# Designing a minibinder against a Micrococcales FAD-dependent oxidoreductase

The site on this FAD-dependent oxidoreductase from Micrococcales posed a mixed chemical problem. A binder had to cover greasy side chains on a helix and a strand, satisfy the strand's exposed backbone, and accommodate charged residues nearby. Every structure and outcome here was computed, and none comes from a binding measurement.

Target sequence, possibly one domain of the enzyme: MSEQQAHHQVLVIGGGNGGISVAARLRRSGVDDIAIIEPREEHLYKPLFSHVAGGTARAGITVRPQREVMPKGVEWIQDAVTAVQPDANAVVLESGDRVTFDQLIVCPGI

Starting binder, 69 residues: DDEEAAKLIAEMVLDSLKSKKLPPIWQVGPDPSKEAKEAAKRMLKGAKEDQVMLVYRDGGKIIPEYSLQ

The two are predicted to dock like this:
Amino acid sequence: MSEQQAHHQVLVIGGGNGGISVAARLRRSGVDDIAIIEPREEHLYKPLFSHVAGGTARAGITVRPQREVMPKGVEWIQDAVTAVQPDANAVVLESGDRVTFDQLIVCPGI
Amino acid sequence: DDEEAAKLIAEMVLDSLKSKKLPPIWQVGPDPSKEAKEAAKRMLKGAKEDQVMLVYRDGGKIIPEYSLQ
């Protein structure tokens, strides 16, 4: 079975707020070939000052589709990284696919 | 501030893409602790010292640092 291999100039691990913000700014700076690897379809927006006790919770803490928060022009790879292969400039995905990169940004959360 | 951090990281990565003088792997972390550096080292096992830039926040500043020694 032949191994599927793709390449992106910039590859971002993690589709949380950090990964999305970095990817969006790179895209706006003229980087055209960016992909974000994020397995979840749901994106949690967490305001800095969220209070649930005492009835002050905001209705704005929402689950949004990951596709809606993806920056325009940035590819979403709905998969999870199982290994990073630095010698090969590659990551291995849970699907068994490999993705090579020129630059890798690891954003494992905030 | 997350917006400021994203801006600085993006600028550094963009510079790296243009010059190829900076490491190709950027590990973004919340703290400079020895534990966080060891966790990054395990995740990036096999990476050379000059392949990885650890980027973390310290006192409101974003600090890039070679992470693996």

The binder laid its first helix against the target helix bearing V22 and L26, and paired its first strand with target L104 and V106. Each step below was compared with the parent sequence, the best design up to that point. Residues belong to the binder unless labelled as the target's.

## D2A+A6F+V13I

This step was predicted to impair binding. In the first helix, F6 added target G18 to alanine's contacts with target S21 and V22, I13 kept valine's partners, and position 2 stayed unengaged. I9 lost target V22, so the added bulk may have shifted the helix.

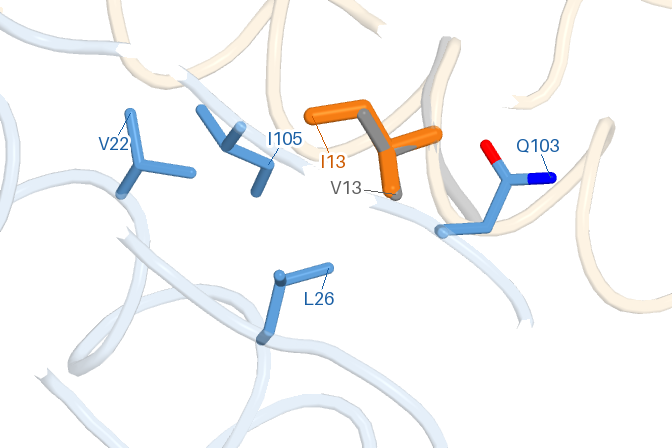
V13I with target V22, L26, Q103 and I105, showing the old side chain in gray, the new in orange and target residues in blue. Here and below, any dashes link polar atoms that lie close in one sampled model; the text goes by what most predictions agree on, which may be fewer bonds.

## L8E+W26F+Q27M

A large benefit was predicted, and all three mutations entered the parent sequence. On the first strand, F26 kept the backbone pairing and lay against target Q103, to which tryptophan had hydrogen-bonded. The backbones of P23 and P24 now bonded to that glutamine, while V13 and L17 lost touch with it. The smaller ring may have let the loop settle closer. M27 offered target V106 a less polar neighbour, and E8 made no lasting contact, but no mutation was tested alone.

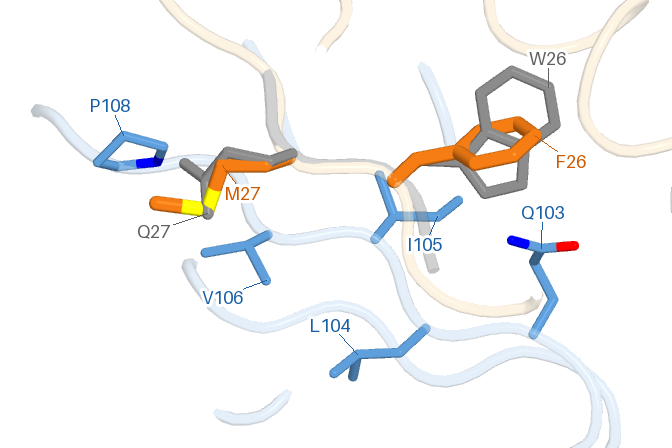
W26F+Q27M beside target Q103, L104, I105, V106 and P108.

## A10V+F26S+Q51Y

These mutations were predicted to be very harmful, and the binder could no longer be placed reliably. A10 had fitted against target R25 and L26, F26 had covered target Q103, and loop residue Q51 had touched target P86 and hydrogen-bonded to target D87. Crowding at 10, a gap at 26 or a lost bond at 51 could each have contributed.

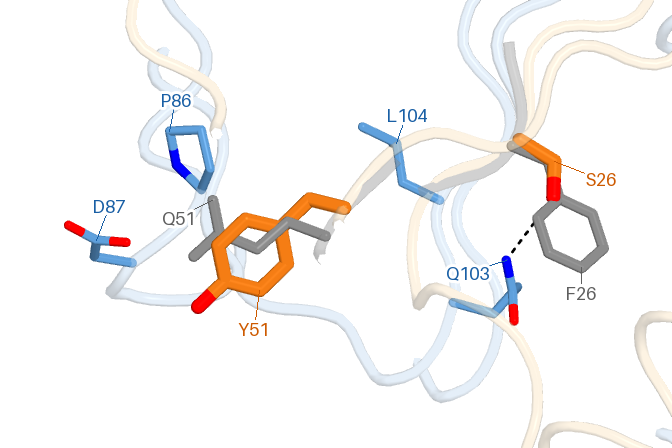
F26S+Q51Y with target P86, D87, Q103 and L104.

## E3L+A10G+L14F

The prediction for this helix variant was deleterious. Leucine could not replace the salt bridges from E3 to target R25 and R28. G10, lacking alanine's methyl group, only grazed target L26, and F14 traded that same leucine for target V31 while keeping target S29. Both charge pairing and hydrophobic cover appeared to suffer.

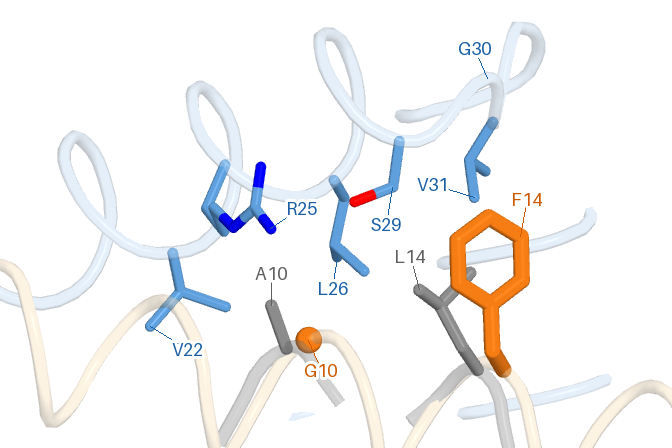
L14F+A10G near target V22, R25, L26, S29, G30 and V31.

## I25N+L44M

Binding was predicted to be severely impaired, with no trustworthy bound arrangement. I25 on the strand had nestled among target P86, F101 and L104, and loop residue L44 had touched target V84. A polar amide in that greasy patch seemed the likelier cause, though methionine's part was not separated.

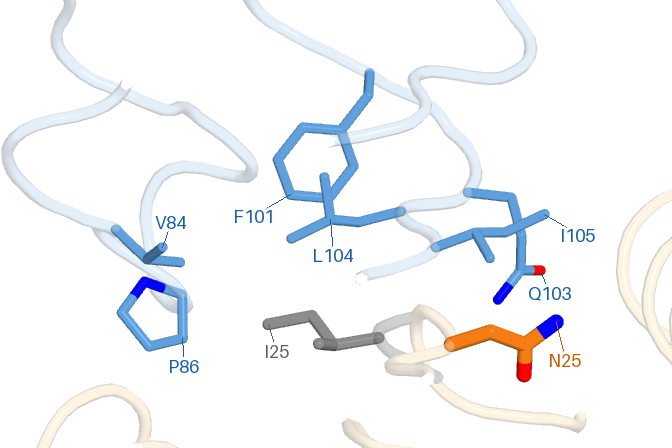
I25N among target V84, P86, F101, Q103, L104 and I105.

## K7Q+V28R

This pair was predicted to be strongly deleterious. Q7 still rested on target R25, and R28 kept valine's backbone bond to target V106 and its contact with target C107. The contacts did not explain the loss, although a long, charged side chain may fit poorly in this nonpolar stretch.

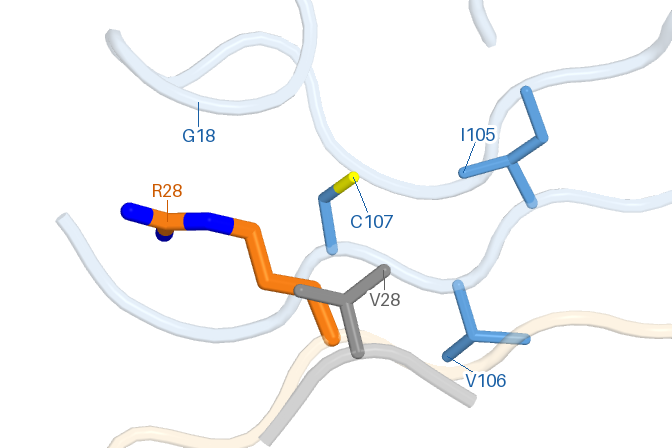
V28R with target G18, I105, V106 and C107.

## D2L+G29M+M53L

This step was predicted to improve binding and became the parent sequence. Aspartate at the start of the helix had made no lasting contact, whereas L2 reached target N17 and S21, plausibly extending the buried surface. Loop residue M29 brushed target I110, L53 stayed clear of the target, and V28 gained packing against target V106.

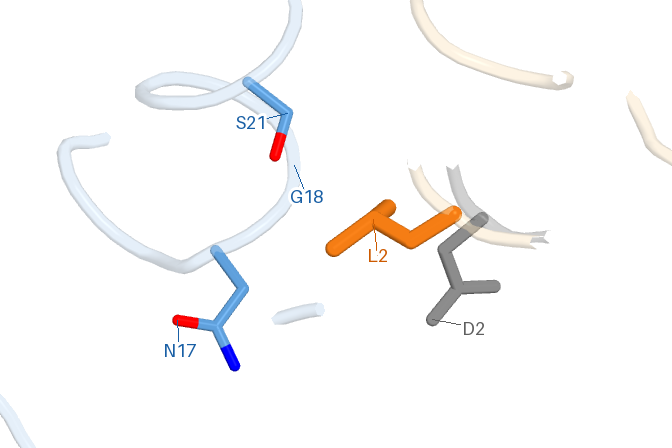
D2L beside target N17, G18 and S21.

## L2D+F26H+Y56F

The combination was predicted to be harmful. Restoring aspartate gave up the contacts with target N17 and S21. H26 preserved the strand pairing but left target Q103, as did the P23 backbone, so a more polar ring may suit this spot less well. Position 56 touched the target in neither form.

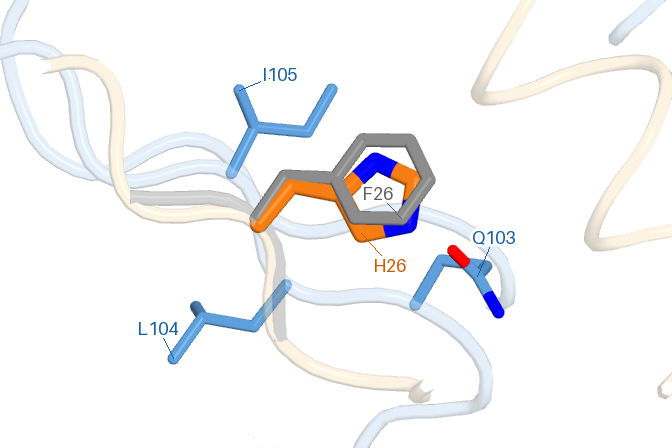
F26H with target Q103, L104 and I105.

## E3A+P23S+V28I

A large impairment of binding was predicted. A3 dropped the salt bridge to target R25. S23 bonded to target N89 and D102 in place of target Q103, and P24 also lost its bond to that glutamine. I28 stayed paired but shifted its packing from target V106 to I105. The new hydrogen bonds apparently did not compensate for the disruption.

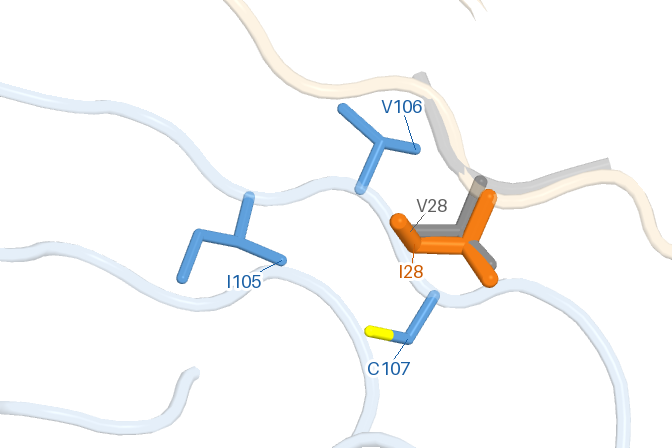
V28I against target I105, V106 and C107.

## L2D+F26H+I62V

This variant was predicted to be deleterious. H26 now both touched and hydrogen-bonded to target Q103, yet the P23 bond and the L2 contacts again disappeared. Position 62, on the third strand, stayed off the interface. Because F26H always came with L2D, their costs could not be separated.

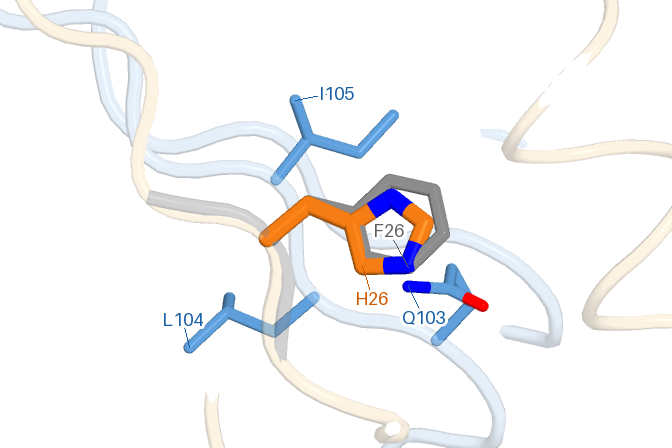
F26H alongside target Q103, L104 and I105.

## E3G+K48L

The two mutations were predicted to impair binding. G3 hardly reached target R25, and L48 lost the loop lysine's salt bridge to target D87. Removing these charge pairs was a plausible cause, and glycine may also have loosened the helix.

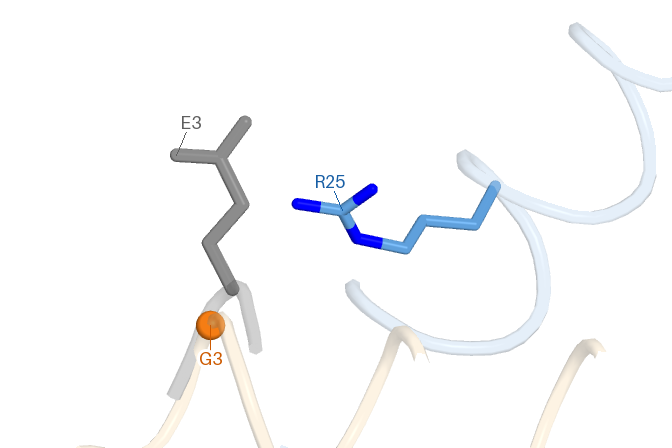
E3G near target R25.

## E3Y+S16A+P30K

Here the predicted effect was harmful. Y3 exchanged the salt bridge for a glancing contact with target S21, and A16, in the same helix, lacked the hydroxyl that had bonded to target Q103. K30 lost proline's faint contact with target I110. The missing polar interactions probably mattered more.

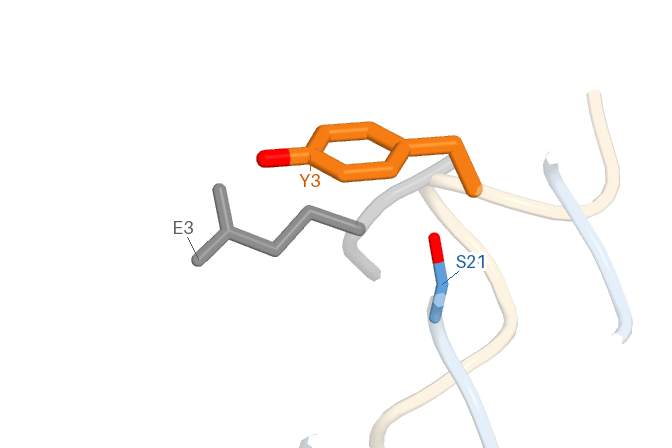
E3Y near target S21, with the old binder laid onto the new pose.

## P24L+K48E

This step was predicted to be highly deleterious. L24 kept its backbone bond to target L104 but lost the one to target Q103, perhaps because proline had held the loop in shape. E48 replaced a salt bridge to target D87 with a like charge, and the bond from Q51 to that aspartate vanished too.

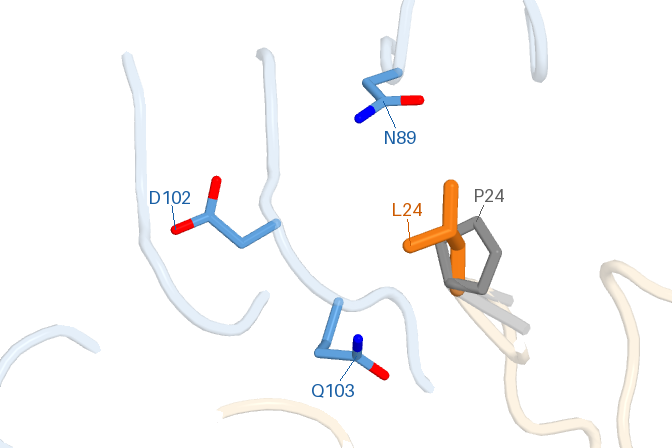
P24L with target N89, D102 and Q103.

## D15E+Y66R

These mutations were predicted to be helpful and joined the parent sequence. Neither position held a lasting target contact before or after, so the interface offered no direct explanation. Glutamate's greater helix propensity may have helped at 15.

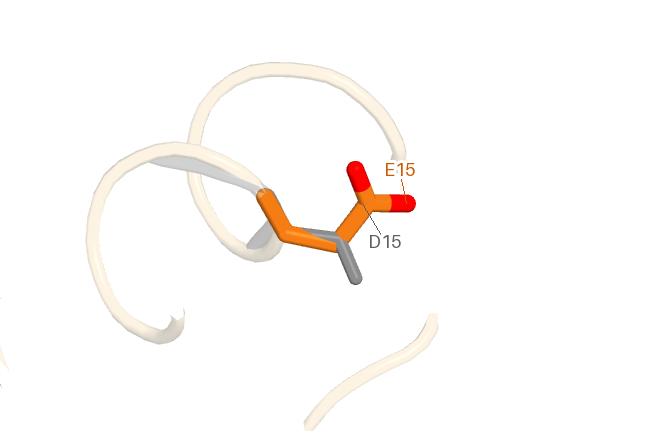
D15E, with no target residue close enough to draw.

## S19D+K61R+E65K

Binding was predicted to be impaired. The helix position 19 and the third-strand positions 61 and 65 stayed off the target, but F26 lost packing against target I105, as V28 did against target V106. Any effect was presumably indirect.

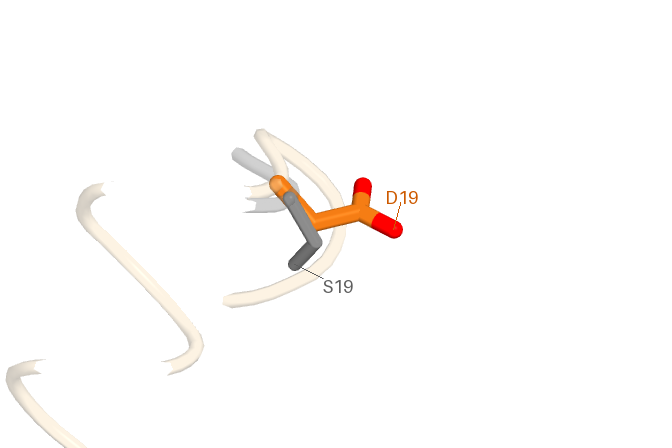
S19D, with no target residue near enough to show.

## S19D+E49P+L54F

This set was predicted to be harmful. None of its positions engaged the target in either form, yet the same strand contacts were lost while V13 gained target Q103. The shared S19D was a suspect, although it was never tested alone.

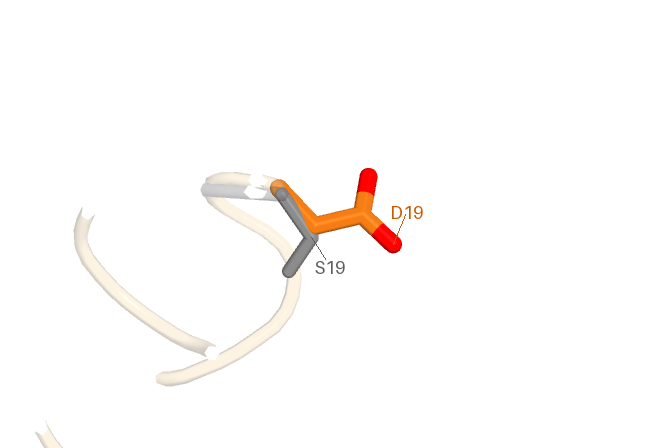
S19D, without any target residue in drawing range.

## P32D+D50S+Y56F

A deleterious effect was predicted. The two loop positions and the second-strand position 56 lay off the interface throughout, but L17 lost target V10 and F26 lost target I105. A subtle change in the binder's fold was possible, though the contacts left the cause open.

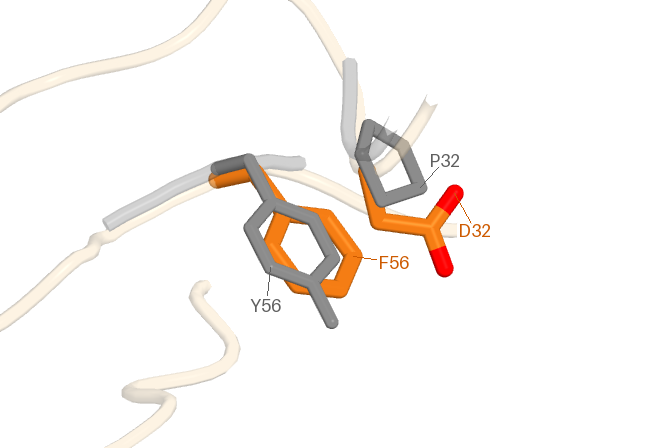
P32D+Y56F, with no target residue close enough to draw.

## The resulting design

The best design carried D2L+L8E+D15E+W26F+Q27M+G29M+M53L+Y66R. It was predicted to bind far better than the starting design, with a confidently modelled interface.

Final sequence: DLEEAAKEIAEMVLESLKSKKLPPIFMVMPDPSKEAKEAAKRMLKGAKEDQVLLVYRDGGKIIPERSLQ

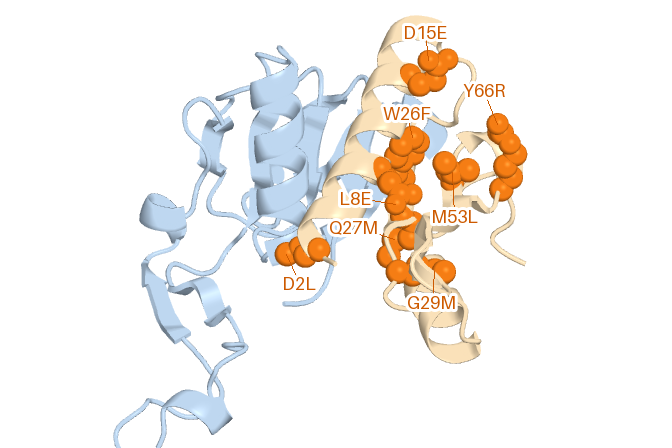
The final complex, with the target in pale blue, the binder in pale orange and side chains that differ from the start as orange spheres.

## What the predictions favored

The predictions favored a strand paired through positions 24, 26 and 28 with target L104 and V106. Its preferred side chains were nonpolar: isoleucine at 25 for target P86, F101 and L104, phenylalanine at 26, methionine at 27 and valine at 28. P23, P24 and S16 supplied hydrogen bonds to target Q103, and Q51 bonded to target D87.

Along the helix, they favored leucine at 2, small alanines at 6 and 10, and aliphatic residues at 13 and 14 over target L26. Variants that removed E3 or K48, opposite target R25 and D87, always fared worse, although neither salt bridge persisted in the final model.

Since mutations came in groups, these preferences remain inferences. The predictions argued against polar side chains at 25 and 26, larger ones at 6 and 28, replacing the prolines at 23 and 24, and placing an acid opposite target D87.